Client: A proline flanked by leucines stands out on a strand of bacterial TolB, my target. How should a minibinder fit around it?

The target sequence is: MYAIPVDGGEEAQLTNEPGLDDGPEFSPDGKHIWFNSVRSGLMQIYRMDAGGGNVTRMTHEESNNWFPHVSPDGQWIVYIAYKKGDVPPGSHPANKNVELRLMPAQGGPSLPLLSLFGGQGTINVNSWAPDSKKLAFVRYRVKP

The starting binder is: SNPNLKILELPIPLTPSIKVEVTIYIASENKEVSEDIEELYEEYLEEADELPDDDEEEIELYEEFLEELNEIINEYEEEGEEIYLMLEISQ

Computed backbone of the complex, before any changes:
């Protein structure tokens, strides 16, 4: 994973670990970067310092977890989970039953929020309302 | 406003050790959708009330409720019903 200063300075490499790194998002205070990585064998959510240190695996359940979004107040992370075996770890297809999950931004166990037919597009962009209490998400209609 | 639109408010009964409150709002114009969801929710509340205070067991039961709710919604939406959902999270 790489970062480029907004002033057009030199590109900097932030990570050097093997595996797919994807979906980076800065925390609201700019101190951390949240991202997806398959480095553990399942797609999991990771956090690192904005400068690229202290890479920490934040999710540990047996699912493929995608698209972390930090609440505006910095307290929560929302993401979607594909049940293990429903998809390859590096894939996030549409038209799958997925689960929205919530976890503390500082780490800890996650909580299911909703099960829905969705996937790609459900929360690919920041889905939090400014009050850090409401979530927007996309559901798909099941076709016969 | 639509006078046929019914809004269900489904607060999730989690123990105080789980320090987040979750409410699911579900809106539909079809009375059968609302009745099926209310029946599922009442069954969930009865099961939750009988559980000992154990975070893992409460979360597992909640996840089962969410999966069953999704099945009901998918079946009705496949038939052409419009169902709206919103999540509210608080501390």
């Amino acid at each position: 994973m790489y970062a480029i200063p907004v002033d057009g300075g030199e590109e900097a490499q932030l990570t050097n670990e093997p595996g797919l790194d994807d979906g980076p998002e800065f925390s609201p205070d700019g101190k951390h970067i949240w991202f997806n990585s398959v480095r553990s064998g399942l797609m999991q959510i990771y956090r690192m310092d904005a400068g690229g240190g202290n890479v920490t695996r934040m999710t540990h359940e047996e699912s493929n977890n995608w698209f972390p979004h930090v609440s505006p107040d910095g307290q929560w992370i929302v993401y979607i989970a594909y049940k293990k075996g429903d998809v390859p770890p590096g894939s996030h297809p549409a038209n799958k039953n997925v689960e929205l999950r919530l976890m503390p931004a500082q780490g800890g166990p996650s909580l299911p929020l909703l099960s829905l037919f969705g996937g790609q597009g459900t929360i690919n962009v920041n889905s939090w309302a400014p009050d850090s209490k409401k979530l927007a998400f996309v559901r798909y209609r099941v076709k016969p | 406003s639509n006078p046929n639109l019914k809004i269900l408010e489904l607060p999730i009964p989690l123990t105080p050790s789980i320090k987040v409150e979750v409410t699911i709002y579900i809106a539909s114009e079809n009375k059968e959708v609302s009745e099926d969801i209310e029946e599922l929710y009442e069954e969930y509340l009865e099961e939750a009330d009988e559980l000992p205070d154990d975070d893992e067991e409460e979360i597992e039961l909640y996840e089962e409720f969410l999966e069953e709710l999704n099945e009901i919604i998918n079946e009705y939406e496949e038939e052409g019903e419009e169902i709206y959902l919103m999540l509210e999270i608080s501390q």

Consultant: That is TolB's Pro112. The binder's second helix lies across it, while its third strand runs beside TolB's Lys133 to Arg139. All structures here are computer models, and the binding effects are predicted from them, not measured.

Client: Binder Glu67 grazes TolB's Lys83 and Ser115, and binder Leu87 rests on Leu113, Leu114 and Phe137. Does the E67R, L87M variant bind less or more avidly?

Consultant: Far less avidly, by prediction, with no reliable pose. Arginine may repel TolB's Lys83, or methionine may fit the hydrophobic patch poorly.

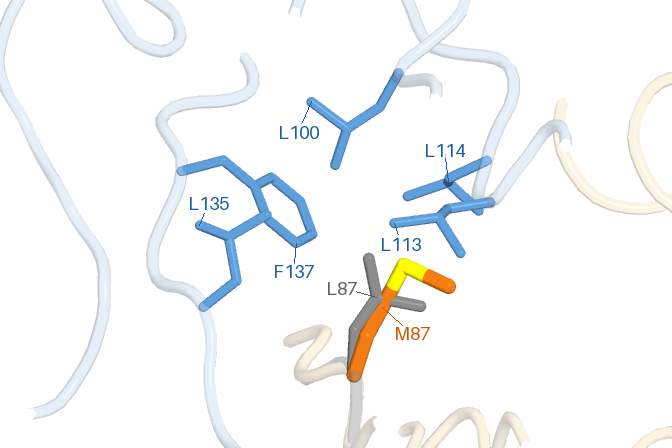
L87M near TolB's Leu113, Leu114 and Phe137, with the old side chain gray, the new orange and target residues blue. Dashes in these pictures mark polar contacts in a single prediction; the text follows the consensus of the predictions, so the two can differ.

Client: Do E63M, E77L and E82D weaken or strengthen binding? Binder Glu63 pairs with TolB's Arg101 near Glu99 and Pro112, Glu77 pairs with its Arg139, and Glu82 brushes its Arg141.

Consultant: They weaken predicted binding. Methionine touches TolB's Pro112 and leucine its Arg139, but both salt bridges disappear, which may explain the loss.

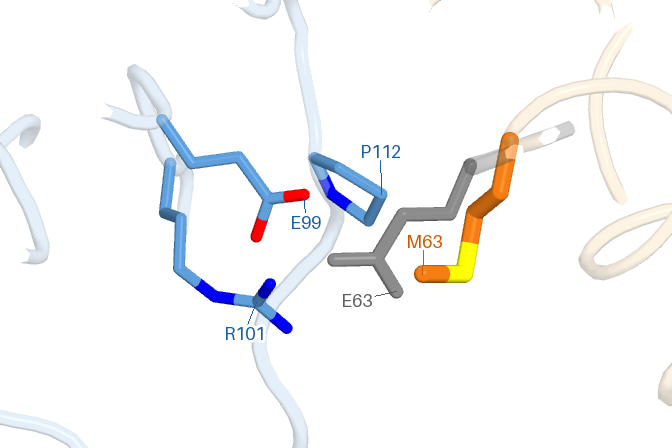
E63M beside TolB's Glu99, Arg101 and Pro112.

Client: Binder Asn70 hydrogen-bonds to TolB's Asn97 and touches Ser115 and Leu116; Glu88 pairs with its Lys134. Tell me whether N70G with E88S gains or loses affinity.

Consultant: It loses heavily in the prediction, and no dependable complex emerges. Both shorter residues probably forfeit polar contacts, and glycine may loosen the helix.

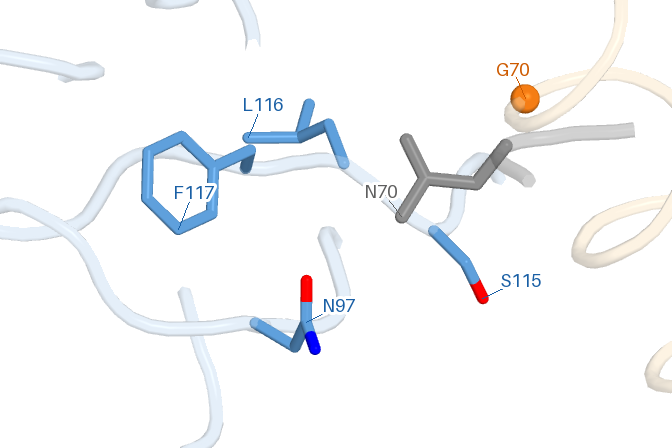
N70G beside TolB's Asn97, Ser115 and Leu116.

Client: Binder Tyr62 lies on TolB's Leu111 and Pro112, hydrogen-bonding to the backbone of Pro112 and Leu113; Glu63 sits by its Arg101 and Glu99. Does Y62F with E63Q bind less or more avidly?

Consultant: More avidly, as modelled, so this becomes the working design. Phenylalanine keeps TolB's Pro112 contact without those bonds, and glutamine trades the salt bridge for a hydrogen bond to its Glu99. Relieving repulsion between the acids plausibly helps, though neither substitution is tested alone.

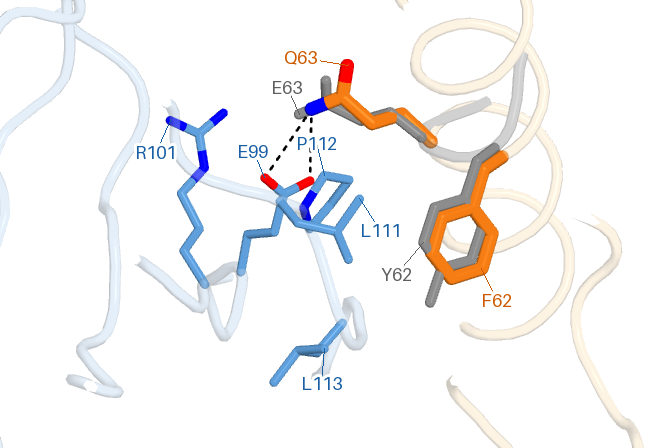
Y62F and E63Q near TolB's Glu99, Arg101 and Pro112.

Client: Do I59Y and Q63L weaken or strengthen that design's binding? Binder Ile59 covers TolB's Leu111 and Pro112, and Gln63 has its new hydrogen bond.

Consultant: They weaken it sharply in the model. Tyrosine keeps only TolB's Leu111, and leucine touches Pro112 but cannot bond to Glu99. Lost polar pairing and disturbed packing may both contribute.

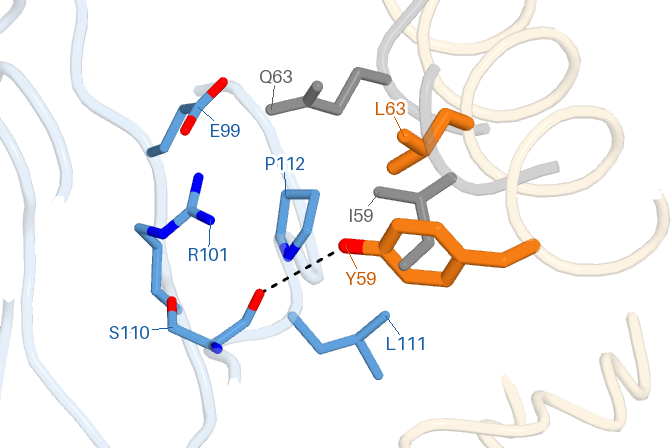
I59Y and Q63L near TolB's Glu99, Leu111 and Pro112.

Client: N70Y and E88M replace the partners of TolB's Asn97 and Lys134. Is affinity gained or lost?

Consultant: A large loss is predicted, without a trustworthy pose. The rigid ring may crowd its site, and methionine cannot form a salt bridge.

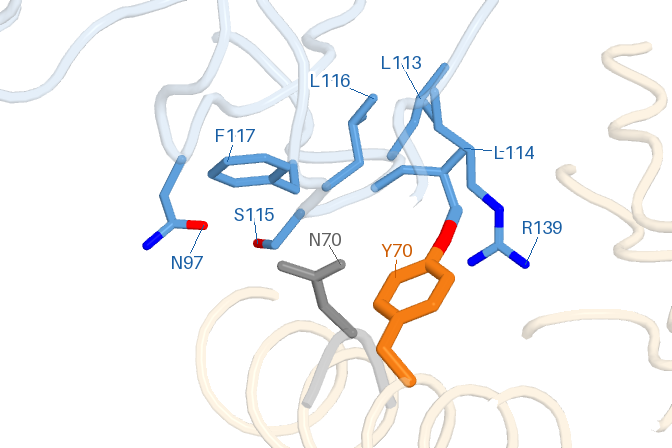
N70Y among TolB's Asn97, Ser115 and Phe117.

Client: Binder Glu21 and Glu58 make no lasting contact, while Glu78 skims TolB's Val142, Lys143 and Pro144. Does the E21K, E58H, E78K variant bind less or more avidly?

Consultant: More avidly, the prediction says, and all three join the working design. Binder Lys78 settles against those three target residues, and the first strand gains contacts with TolB's Pro104, Pro109 and Leu111. Better packing or the binder's reduced negative charge could be responsible.

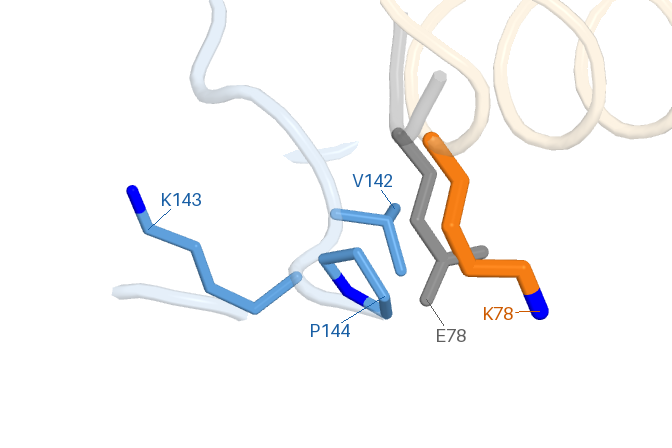
E78K beside TolB's Val142, Lys143 and Pro144.

Client: Binder Glu67 now pairs with TolB's Lys83, Asn70 with its Asn97, and Lys78 lies along its tail. Do E67H, N70L and K78L weaken or strengthen binding?

Consultant: They greatly weaken computed binding, leaving the placement uncertain. Removing a salt bridge and a hydrogen bond from one helix face is a plausible cause.

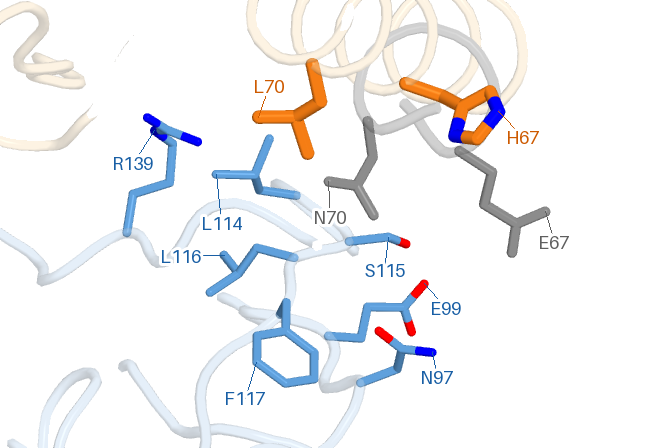
N70L and E67H near TolB's Asn97, Glu99 and Ser115.

Client: Binder Leu87 touches TolB's Leu113, Leu135 and Phe137, and Gln91 its Trp76. Tell me whether L87I with Q91R gains or loses affinity.

Consultant: It loses much of its predicted affinity. Yet isoleucine retains a backbone bond to TolB's Leu135, and arginine adds a hydrogen bond to its Gln75. Some helix contacts vanish, but the local contacts don't explain the drop.

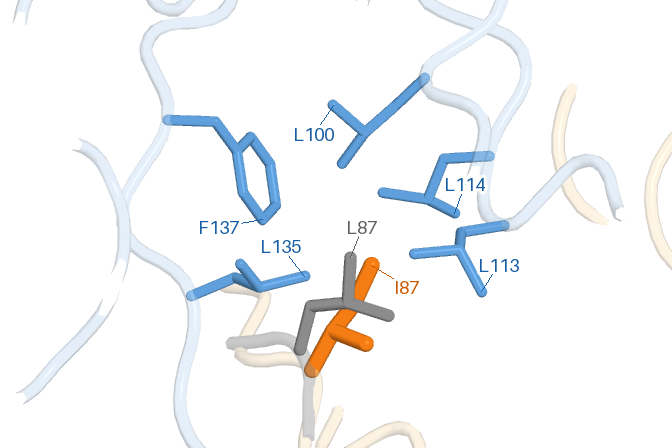
L87I among TolB's Leu113, Leu135 and Phe137.

Client: Binder Glu67 and Glu77 form salt bridges with TolB's Lys83 and Arg139, and binder Glu77 and Glu81 make backbone hydrogen bonds to its Arg141. With E67I, E77Q and E81D, is binding less or more avid?

Consultant: Much less avid, as computed, with no convincing pose. Neutralizing two acids that face basic residues probably costs attraction.

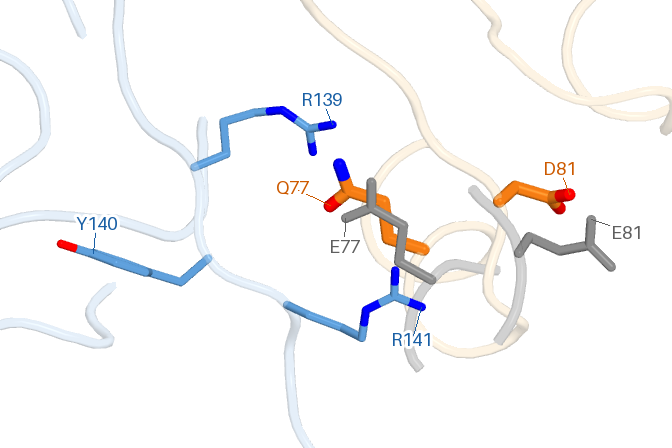
E77Q and E81D, laid onto the earlier design's pose, near TolB's Arg139 and Arg141.

Client: Binder Thr15 touches TolB's Pro109, Lys78 meets its tail, and Ile89 nestles among its Trp76, Leu102, Leu113 and Trp128. Do T15L, K78V and I89T weaken or strengthen binding?

Consultant: They weaken it severely in the prediction, and the pose is unresolved. Small, polar threonine seems ill suited to that greasy pocket, although the other substitutions may share the blame.

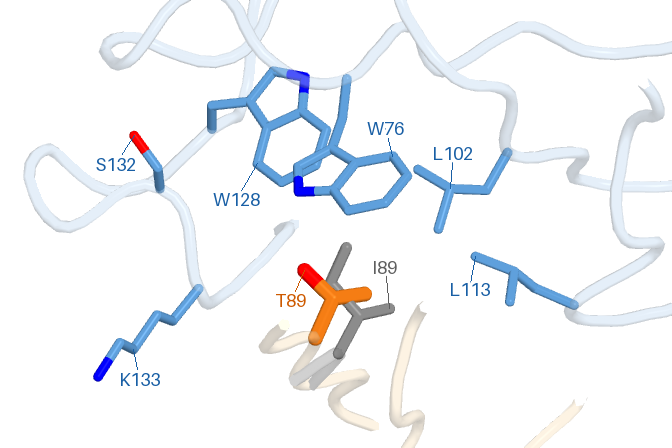
I89T among TolB's Trp76, Leu102 and Trp128.

Client: Binder Gln63 and Asn74 hydrogen-bond to TolB's Glu99 and Asn97, respectively. Does Q63I with N74L gain or lose affinity?

Consultant: It loses modelled affinity. Isoleucine touches only TolB's Pro112, and leucine finds no stable partner, suggesting that the amides suit this polar area better.

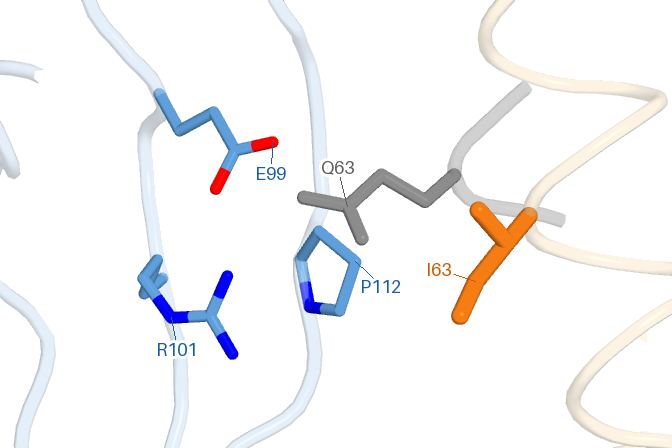
Q63I beside TolB's Glu99, Arg101 and Pro112.

Client: Binder Ile18 brushes TolB's Trp76 and Pro104, and Asn70 bonds to its Asn97. Does I18V with N70R bind less or more avidly?

Consultant: About equally avidly, by prediction, so the working design stands. Valine still grazes TolB's Trp76, while arginine lies against its Asn97 and hydrogen-bonds to Ser115, perhaps compensating for the bond it gives up.

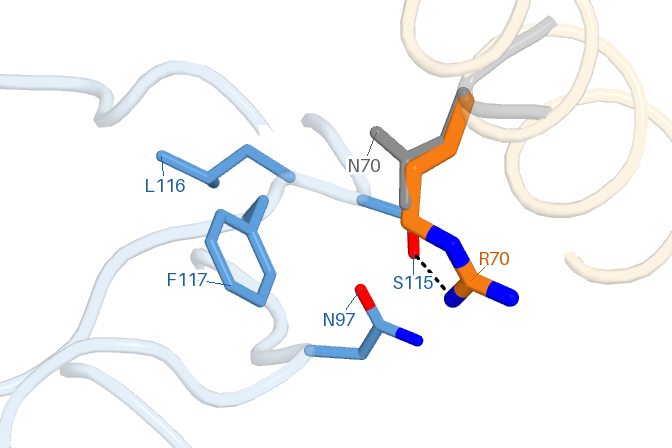
N70R beside TolB's Asn97, Ser115 and Leu116.

Client: Do N70G and E81F, replacing the partners of TolB's Asn97 and Arg141, weaken or strengthen binding?

Consultant: They weaken expected binding drastically, and no clear pose forms. Glycine again removes a hydrogen-bonding side chain, though phenylalanine could also upset the binder's loop.

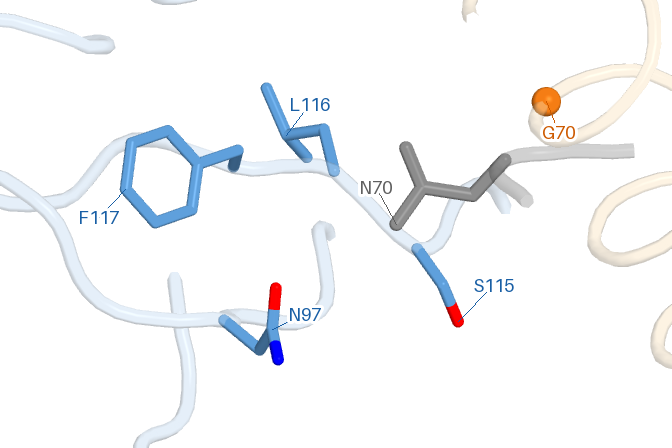
N70G near TolB's Asn97, Leu116 and Phe117.

Client: Binder Leu14 covers TolB's Pro104, Pro109 and Leu111, Val20 its Trp76 and Leu111, and Lys78 its tail. Tell me whether the L14I, V20L, K78V variant gains or loses affinity.

Consultant: It loses a great deal in the model. Isoleucine has no lasting contact, leucine keeps only TolB's Trp76, and valine misses its Lys143. A backbone bond to TolB's Leu135 also goes. Shape apparently matters even among similar hydrophobic residues.

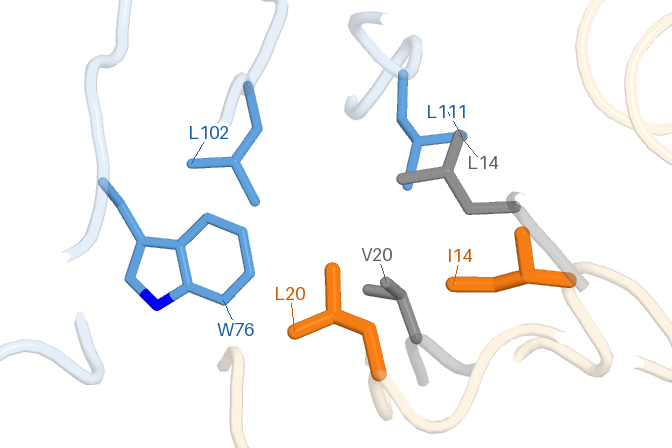
L14I and V20L near TolB's Trp76, Leu102 and Leu111, with the old binder laid onto the new pose.

Client: Binder Leu66 spans TolB's Pro112 to Leu114, Lys78 meets its tail, and Leu87 its Phe137 patch. With L66Q, K78E and L87Q, is binding less or more avid?

Consultant: Far less avid, as predicted, with no credible placement. Making two central leucines polar together probably undermines the hydrophobic interface.

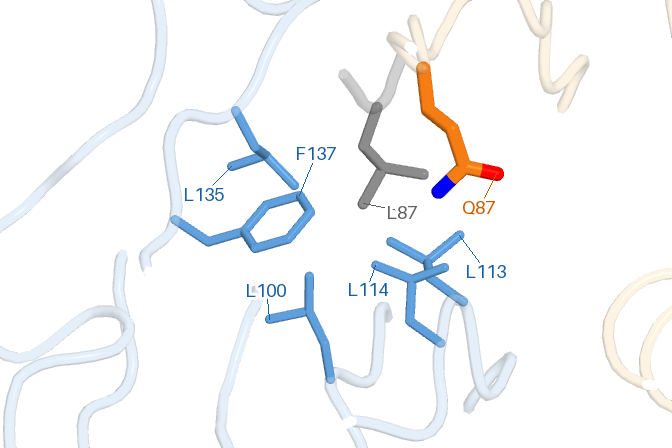
L87Q among TolB's Leu113, Leu135 and Phe137.

Client: Do L66N and E67W weaken or strengthen binding? They replace that same helix leucine and the partner of TolB's Lys83.

Consultant: Neither; predicted binding is roughly steady, and they aren't carried forward. Asparagine hydrogen-bonds to the backbone of TolB's Pro112 and Leu113, while tryptophan only skims its Glu99 and Ser115. The new bonds may offset the lost salt bridge.

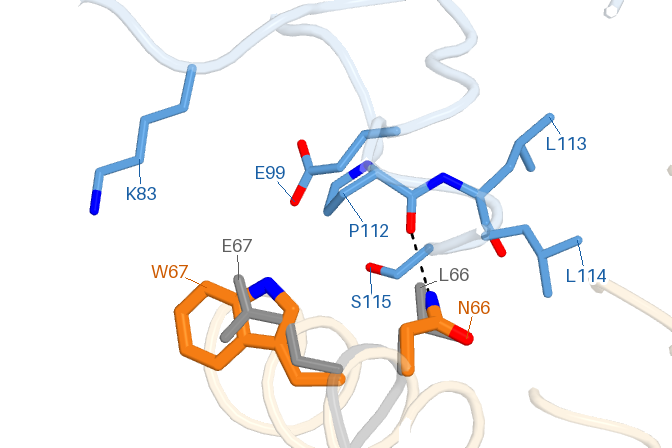
L66N and E67W near TolB's Lys83, Pro112 and Leu113.

Client: Binder Leu66 sits on TolB's Pro112 strand, while Gly80 and Met86 lightly touch its Arg141 and Lys134. Does the L66F, G80E, M86R variant gain or lose affinity?

Consultant: Computed affinity falls steeply, and the pose is unreliable. Phenylalanine may be too bulky, or the loop may need glycine's flexibility.

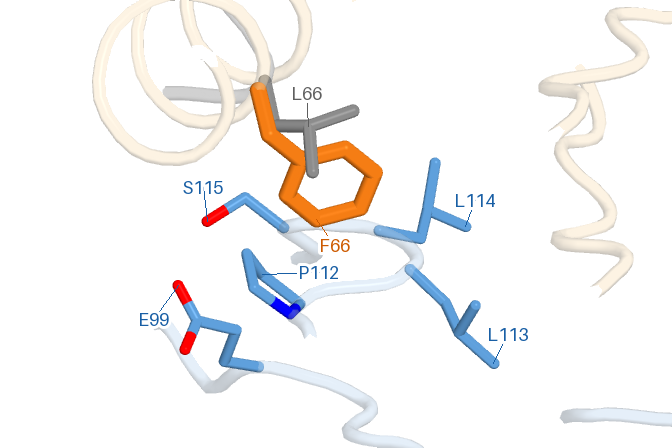
L66F, laid onto the earlier design's pose, near TolB's Pro112, Leu113 and Leu114.

Client: Binder Val20 contacts TolB's Trp76 and Leu111, Leu66 its Pro112 strand, and Lys78 its tail. Does the V20E, L66T, K78Q variant bind less or more avidly?

Consultant: Much less avidly, by prediction. Glutamate keeps valine's neighbors, threonine reaches only TolB's Leu114, and glutamine merely brushes the tail. A charge against hydrophobic residues and thinner packing are likely costs.

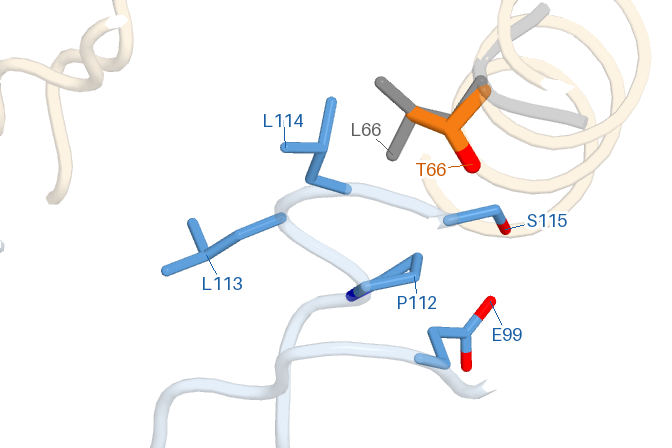
L66T beside TolB's Pro112, Leu113 and Leu114.

Client: Which design is best overall?

Consultant: The one carrying E21K, E58H, Y62F, E63Q and E78K, predicted to bind far better than the start, with a confidently modelled interface: SNPNLKILELPIPLTPSIKVKVTIYIASENKEVSEDIEELYEEYLEEADELPDDDEEHIELFQEFLEELNEIINEYEKEGEEIYLMLEISQ

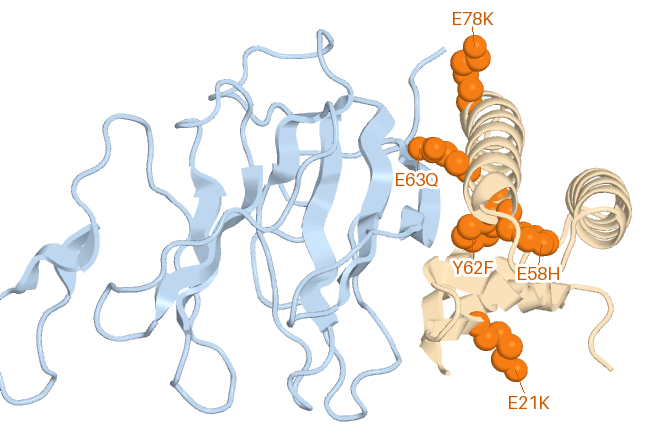
The final complex, with TolB pale blue, the binder pale orange and side chains that differ from the start as orange spheres.

Client: What does TolB want from a binder?

Consultant: The predictions favor a closely fitted hydrophobic center. Binder Leu14, Val20, Phe62 and Leu66 surround the target's Pro112 strand, while binder Leu87 and Ile89 fill neighboring hydrophobic sites and bond, backbone to backbone, with TolB's Leu135 and Lys133.

Around that center, they favor polar partners: binder Gln63 for TolB's Glu99, Asn70 and Asn74 for its Asn97, and Glu77 and Glu88 for its Arg139 and Lys134, with Lys78 along its tail. Asparagine at binder position 66 and arginine at 70 appear tolerated, each making alternative hydrogen bonds.

They disfavor hydrophobic residues at binder position 63, glycine, leucine or tyrosine at 70, losing the acids at 77 and 88, and polar or reshaped side chains at 20, 87 and 89. Because the substitutions come in groups, each single-position preference remains an inference.